Biochemist: The target is an acylphosphatase from Phycisphaerae: MSVTRRVVIFAGRVQGVGFRYTACELAKPLRFSGTVRNLADGTVELVAEGYDQDIDQLVRDLRERFAGFILNVVQTTAPPEGLVGPVKVIY

The starting binder is an antibody Fv: VH: EVQLVESGGGLVQPGGSLRLSCAASGFTFSDYWMSWVRQAPGKGLEWVANINPASTIIYYLDSLKGRFTISRDNAKNSLYLQMNSLRAEDTAVYYCARFDDDLGGIFDPWGQGTLVTVSS VL: DIQMTQSPSSLSASVGDRVTITCRASQGFSGLGAWYQQKPGKAPKLLLYAASTLQSGVPSRFSGSGSGTDFTLTISSLQPEDFATYYCQQNYLGEITFGQGTKVEIK

Predicted starting complex, target first:
């Protein structure tokens, strides 16, 4: 297993609903670093660096918690940039 | 110090219109969602509307949709509520509140409120 | 669609009593629960968020807990300044709902 960088875009009714707060809380027991922010187009961006299984777990947990309100999830893999620290909200 | 000051309340006839204003200071207004919450005399709290920083996402209490319009002017650090086709049941104190979605969707701080009375 | 049931609607208590107020949401997450205190003629004041996190400046006699859709506010030793109406609040997908309130009165 190797550390990956994943950029995940959530579309739907995802802003103003506690999504970023929930993402940070669900990420606490998982072993990765990342950021979460609201984008101007109404989507939420999650950037995560860690093992695929942990990132997959967070994405599954978010899809379950917000089932029916996430309309689309787009994921892109990139080389790691050395993120450290817990998942945090950025602006 | 964070402050929210509402204005524009008063006595209005049924079917009339009224525009509320909220002046914000002590924080970067353009970074935050803002809200209106109302309270009828002797009653509990009822959420009215939320608006995001860019005014591109707006949520309303379903029963008020079409009659009430939330808006903001970030250059003036001001929040507005346009109320049309007013009814007696709209009589309430209207609070401006900062909505903090980062903390899971809470209201902090609140303004002092402005009273709207809809009566013949 | 969100129903918030707050219990009790009112209570009478003495200074020093332990007071517990409960809130049940029909949907949502207890982790997004918040509690507000309102005194007559004043705006509500945030006490707790995230079910159990105390807002800055709120006395430690206030505490909260939550599980599933149920969450509670506890005042461990009631003080004269705590006689007020208390509201729970939930945010579910942008729909905000408050409980009907619990009025805490001097016995």
């Amino acid at each position: 297993m190797s550390v990956t960088r994943r950029v995940v875009i959530f579309a739907g009714r995802v802003q103003g609903v506690g999504f970023r707060y929930t993402a940070c809380e669900l990420a606490k027991p998982l072993r990765f670093s990342g950021t979460v922010r609201n984008l101007a187009d109404g989507t939420v961006e999650l950037v995560a660096e860690g093992y695929d299984q942990d990132i997959d777990q967070l994405v599954r947990d978010l899809r379950e918690r917000f089932a029916g309100f996430i309309l689309n999830v787009v994921q892109t893999t990139a080389p790691p940039e050395g993120l450290v620290g817990p998942v945090k909200v950025i602006y | 110090e964070v402050q929210l000051v509402e204005s524009g309340g008063g006595l209005v006839q049924p079917g009339g219109s009224l525009r509320l204003s909220c002046a914000a200071s002590g924080f970067t207004f353009s970074d935050y969602w803002m809200s209106w919450v109302r309270q009828a005399p002797g009653k509990g709290l009822e959420w009215v509307a939320n608006i995001n920083p860019a005014s591109t996402i707006i949520y309303y209490l379903d029963s008020l949709k079409g009659r009430f319009t939330i808006s903001r002017d970030n250059a003036k650090n001001s929040l507005y509520l346009q109320m049309n086709s007013l009814r007696a049941e709209d009589t309430a104190v209207y609070y401006c509140a900062r909505f903090d979605d980062d903390l899971g969707g809470i209201f902090d701080p609140w303004g002092q409120g402005t009273l709207v009375t809809v009566s013949s | 669609d969100i129903q918030m049931t707050q219990s009790p609607s009112s209570l009478s208590a003495s200074v020093g009593d332990r007071v517990t107020i409960t809130c049940r949401a029909s949907q949502g997450f207890s982790g997004l629960g918040a509690w507000y205190q309102q005194k007559p003629g004043k705006a509500p004041k945030l006490l707790l968020y995230a079910a159990s996190t105390l807002q800055s400046g709120v006395p430690s006699r206030f505490s909260g807990s939550g599980s599933g859709t149920d969450f509670t506010l506890t005042i461990s030793s009631l003080q004269p300044e705590d006689f007020a109406t208390y509201y729970c609040q939930q945010n579910y997908l942008g729909e905000i709902t408050f409980g009907q309130g619990t009025k805490v009165e001097i016995k």

Where do they meet?

Structural biologist: Every structure here, and every gain, loss or tie, is computed rather than measured. Numbering is sequential along each chain, with H: for heavy, L: for light and no prefix for the target. The Fv surrounds the target loop from Q15 to G18. H:D101 hydrogen-bonds to its backbone and pairs with helical R20, while the light chain reaches R13, Y21 and F69.

Biochemist: Each step mutates the best design so far, the template. What do H:W33H and H:Y59H do?

Structural biologist: They bring a large predicted loss. In the template, H:W33 lies against Q15 and G16, while H:Y59 rests on R13 and hydrogen-bonds to the Q15 backbone. Smaller, polar histidines may cover this surface poorly, but the variant cannot be placed reliably, so its contacts are unknown.

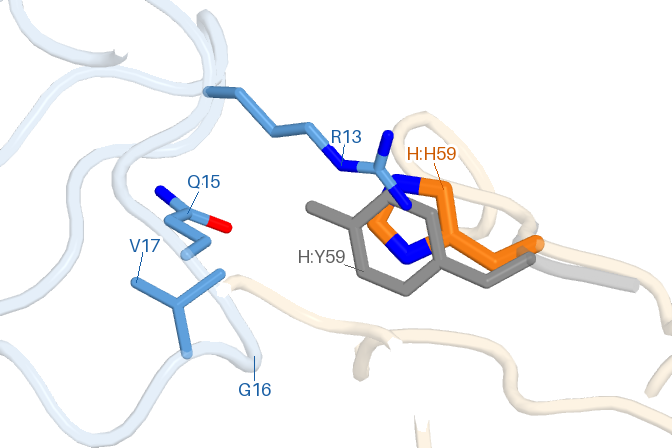
H:Y59H near R13, Q15 and G16, with the old side chain gray, the new one orange and target residues blue. Throughout, dashed lines are the polar contacts of just the one model drawn; the text follows the consensus of the predictions, so the two can differ.

Biochemist: What about H:D102W with L:L32Y?

Structural biologist: Predicted affinity decreases. H:D102 has a salt bridge to R20 and a hydrogen bond to Y91; tryptophan instead spreads over R20, Y21, C24 and V89. L:Y32 trades leucine's contact with Y21 for hydrogen bonds to T22 and the G18 backbone. Either ring may be too bulky, despite the new contacts.

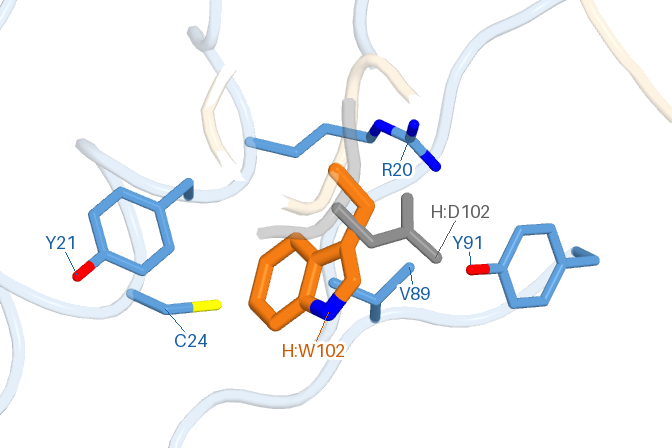
H:D102W among R20, Y21, C24, V89 and Y91.

Biochemist: And H:D102L with L:N91S?

Structural biologist: That pair is predicted to diminish binding. Leucine touches R20, V89 and Y91 but cannot make aspartate's polar bonds. The shorter L:S91 drops a hydrogen bond to the G16 backbone, and the bond from L:L93's backbone to R13 also disappears. Either mutation could be responsible.

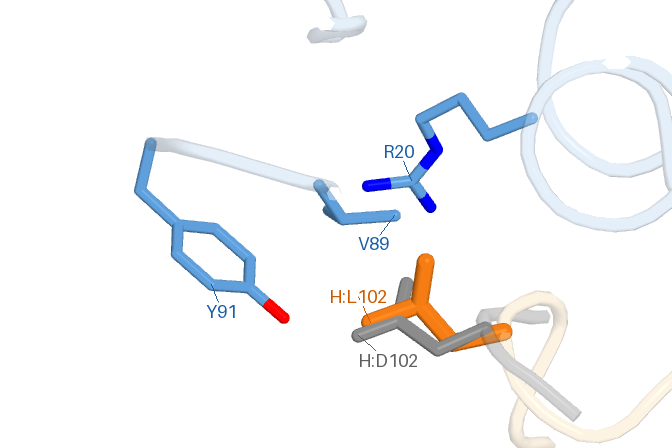
H:D102L beside R20, V89 and Y91.

Biochemist: How do H:F99T and H:D101E fare?

Structural biologist: They give a predicted loss. Threonine gives up phenylalanine's contact with G16. Glutamate keeps the R20 salt bridge, but where aspartate bonds to the backbone of G16, V17 and G18, it holds only G16. Its extra methylene probably puts the carboxylate out of register with the loop's amides.

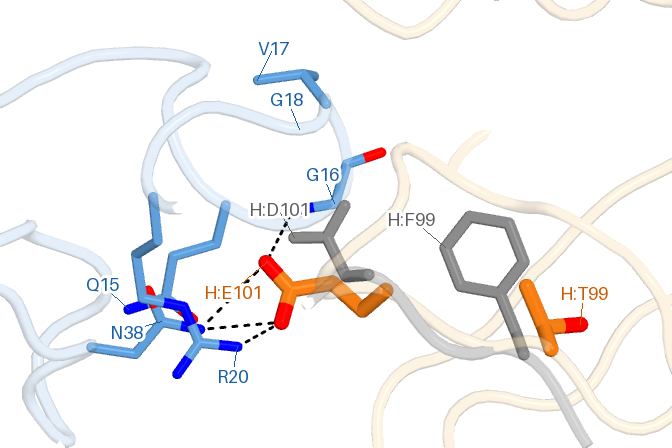
H:D101E and H:F99T by G16, V17, G18 and R20.

Biochemist: Suppose the mutations are L:G31Y and L:L93K.

Structural biologist: Predicted affinity is about unchanged, so the starting template stays. Where glycine only grazes Y21, tyrosine meets Y21, T22 and E25. Lysine still lies on F66 and F69 and bonds to the A67 backbone, but the hydrogen bond to R13 goes. Gains and losses may cancel.

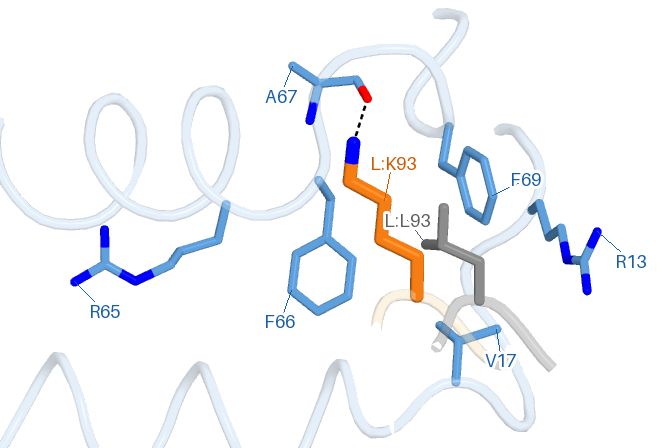
L:L93K near R13, F66, A67 and F69.

Biochemist: What comes of H:P53E with H:D102A?

Structural biologist: A predicted gain, and this becomes the template. Alanine surrenders the bonds to R20 and Y91 and sits against V89, while neither proline nor glutamate at H:53 holds a steady contact. The contacts don't explain the gain. Perhaps stripping water from H:D102 costs more than its bonds repay, or replacing proline relaxes CDR-H2.

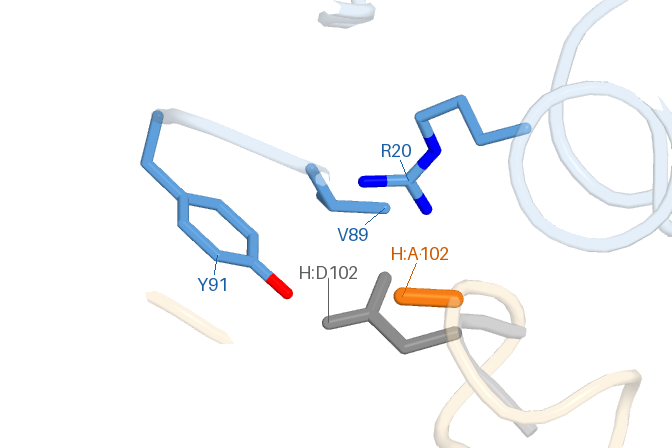
H:D102A beside R20, V89 and Y91.

Biochemist: On that template, what do H:I57V and H:L103R do?

Structural biologist: Predicted affinity increases, and both carry forward. Valine touches Q15 as isoleucine does, and H:103 still only brushes Y21. The differences lie elsewhere: H:N52 now hydrogen-bonds to Q15, H:E53 bonds to N38, and H:D31 meets Y91, although H:Y59 leaves G16 and L:G31 loses a backbone bond to Y21. That suggests the heavy chain settles a little differently.

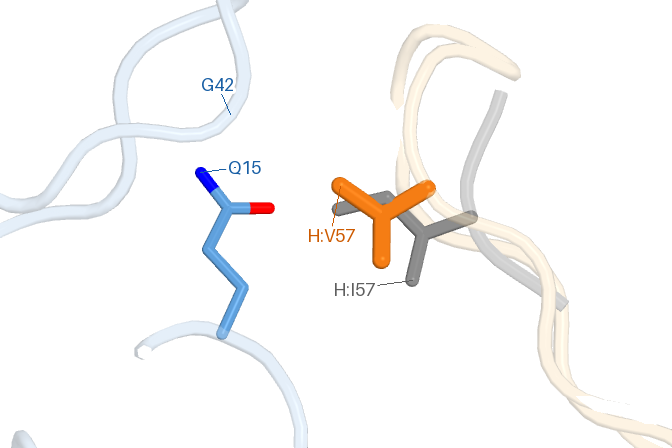
H:I57V next to Q15 and G42.

Biochemist: How about L:F29L plus L:G94F?

Structural biologist: This step is predicted to diminish binding. L:29 stays at the fringe of R65. L:F94 leans on R13, which glycine hardly reaches, but the hydrogen bonds from L:N91 to G16 and L:L93 to R13 vanish. A side chain here may distort CDR-L3.

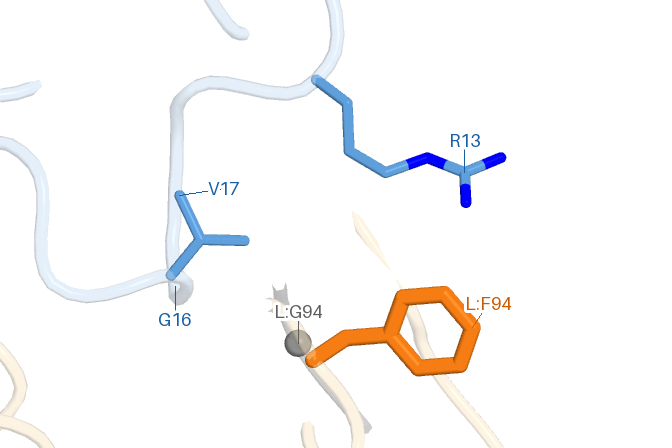
L:G94F near R13, G16 and V17.

Biochemist: And H:G104E with L:L93R?

Structural biologist: The prediction is essentially neutral, and the template stands. Glutamate makes fuller contact with Y21 than glycine does. Arginine retains the backbone bond to R13 and the F69 contact but leaves F66, while L:F29 picks up F69. Like lysine, it may imitate leucine with its aliphatic stem.

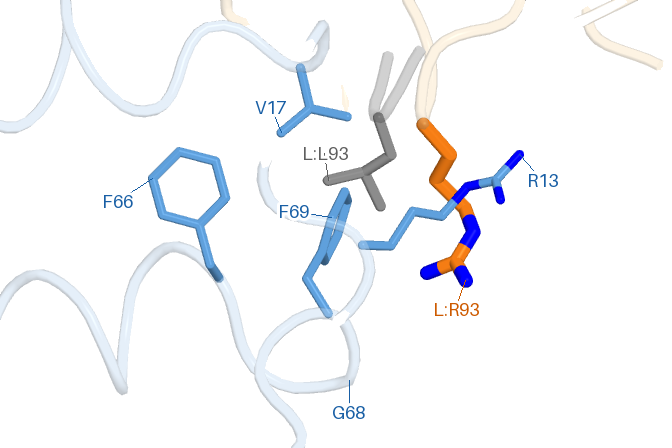
L:L93R near R13, F66 and F69.

Biochemist: What happens with H:Y59F and L:N91H?

Structural biologist: Predicted affinity decreases sharply. Lacking the hydroxyl, H:F59 loses the Q15 backbone bond; it touches G16 but no longer R13. Histidine preserves asparagine's bond to G16 and adds contact with V17, while H:T56 comes away from A40. The missing hydroxyl is a plausible cause, though histidine could contribute.

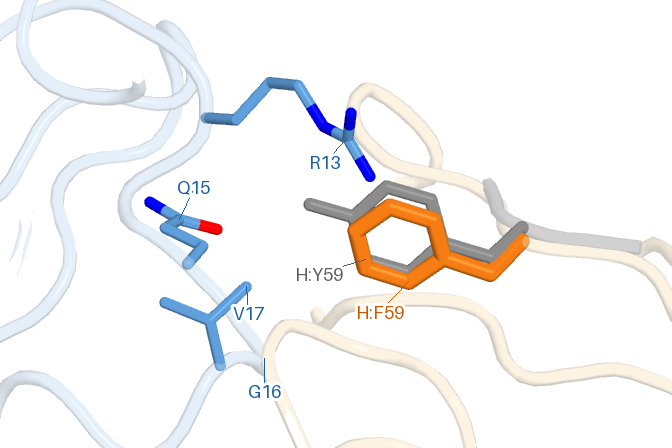
H:Y59F by R13, Q15, G16 and V17.

Biochemist: What about H:R103G and H:G105M?

Structural biologist: They are predicted to boost binding, making a new template. Methionine reaches V17 and G18, where glycine has no lasting contact, and H:103 remains marginal to Y21. H:A102 gains contact with R20, while L:A50 leaves Y21. Covering the loop with a flexible hydrophobic side chain probably helps, and the new glycine may let CDR-H3 accommodate it.

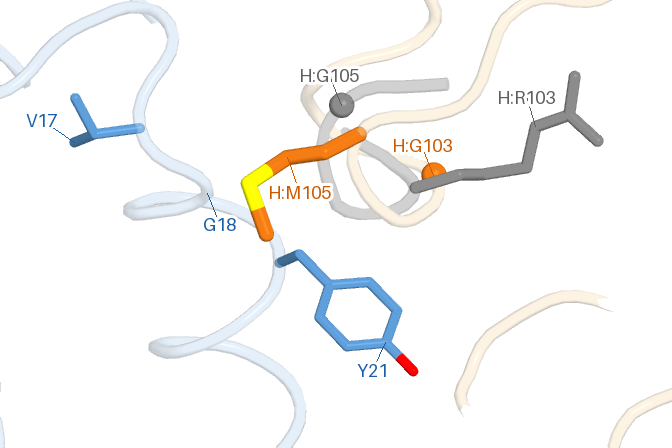
H:G105M and H:R103G with V17, G18 and Y21.

Biochemist: Then H:G104L with L:S30E?

Structural biologist: The result is a predicted loss. Leucine settles on Y21, which glycine only skims, and H:D101 adds a hydrogen bond to N38, but H:A102 parts from R20. L:E30 lacks even serine's faint contact with R65. Leucine may shift CDR-H3, though the contacts give no clear cause.

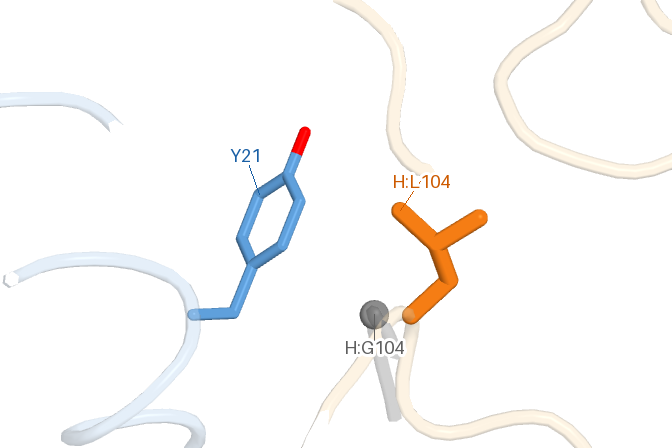
H:G104L beside Y21.

Biochemist: How does the template respond to H:F99W and H:D101N?

Structural biologist: With a large predicted loss. Tryptophan covers G16 more fully, but neutral asparagine forfeits the R20 salt bridge and the bonds to the loop backbone. H:E53 also loses its N38 bond and the salt bridge it makes with R20 in this template, and H:D31 leaves Y91. The charge at H:101 seems to organize its surroundings.

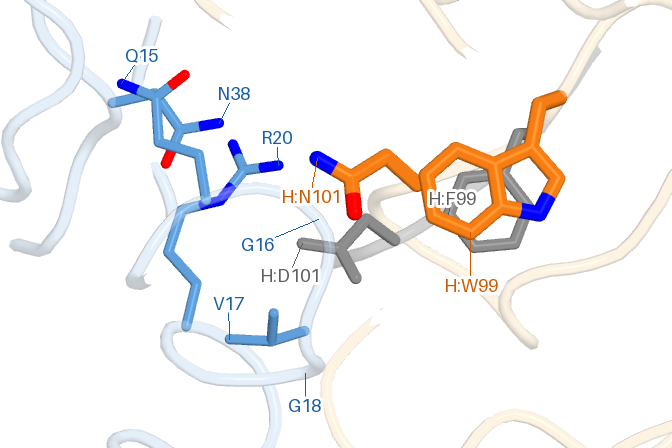
H:D101N and H:F99W by G16, V17, G18, R20 and N38.

Biochemist: And to H:D101Y with L:G94N?

Structural biologist: Predicted affinity decreases steeply. No dependable pose emerges, so any explanation is inference. Tyrosine is uncharged and probably too large for aspartate's place between the loop and R20, while asparagine replaces a glycine lying close to G16 and V17.

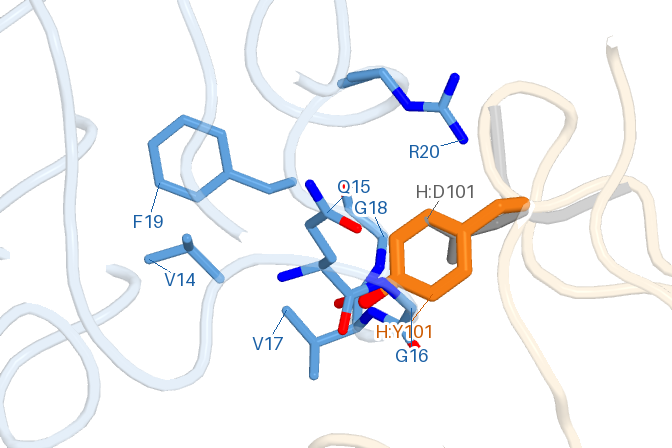
H:D101Y laid onto the template's pose, near G16, V17, G18 and R20.

Biochemist: What do H:V57I and H:A102E give?

Structural biologist: A predicted loss. Isoleucine keeps the Q15 contact. Glutamate keeps V89, forms a salt bridge with R20 and hydrogen-bonds to Y91, yet H:E53 loses its own bridge to R20, H:D31 leaves Y91, and H:N52 releases Q15. The new acid may simply take its neighbors' partners.

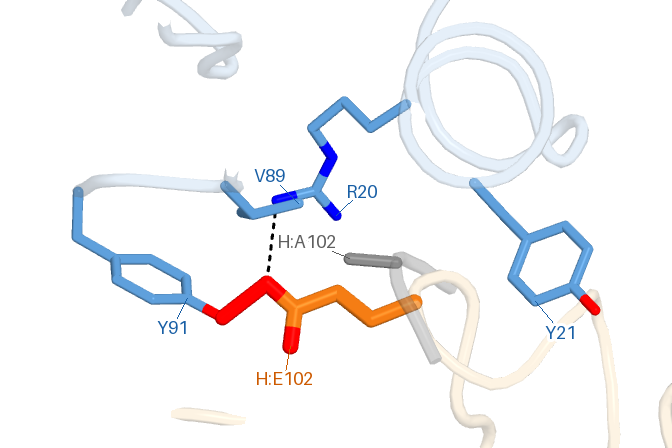
H:A102E among R20, Y21, V89 and Y91.

Biochemist: Which design is best overall?

Structural biologist: The one carrying H:P53E, H:I57V, H:D102A, H:L103G and H:G105M, a large predicted gain over the start.

Its sequence is: VH: EVQLVESGGGLVQPGGSLRLSCAASGFTFSDYWMSWVRQAPGKGLEWVANINEASTVIYYLDSLKGRFTISRDNAKNSLYLQMNSLRAEDTAVYYCARFDDAGGMIFDPWGQGTLVTVSS VL: DIQMTQSPSSLSASVGDRVTITCRASQGFSGLGAWYQQKPGKAPKLLLYAASTLQSGVPSRFSGSGSGTDFTLTISSLQPEDFATYYCQQNYLGEITFGQGTKVEIK

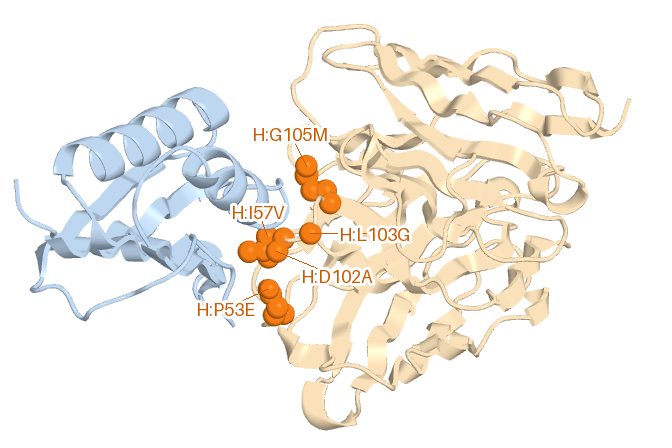
The final complex, with the target pale blue, the binder pale orange and side chains that differ from the start as orange spheres.

Biochemist: So what does this target want from a binder?

Structural biologist: The mutations come in pairs, so individual credit is uncertain. Above all, the predictions favor aspartate at H:101, short and charged, engaging both R20 and the backbone from G16 to G18. Around it they favor tryptophan at H:33, tyrosine with its hydroxyl at H:59, and methionine at H:105 to enclose the loop. They also favor a small residue at H:102, with H:E53 serving R20 and N38 and H:V57 against Q15. On the light chain, L:L32 covers Y21, and L:93 tolerates long side chains against F69.

They argue against replacing H:D101, L:N91 or L:G94, and against bulk at H:102. Extra packing on Y21 brings no predicted gain in these pairings, so weigh each new contact against those it displaces.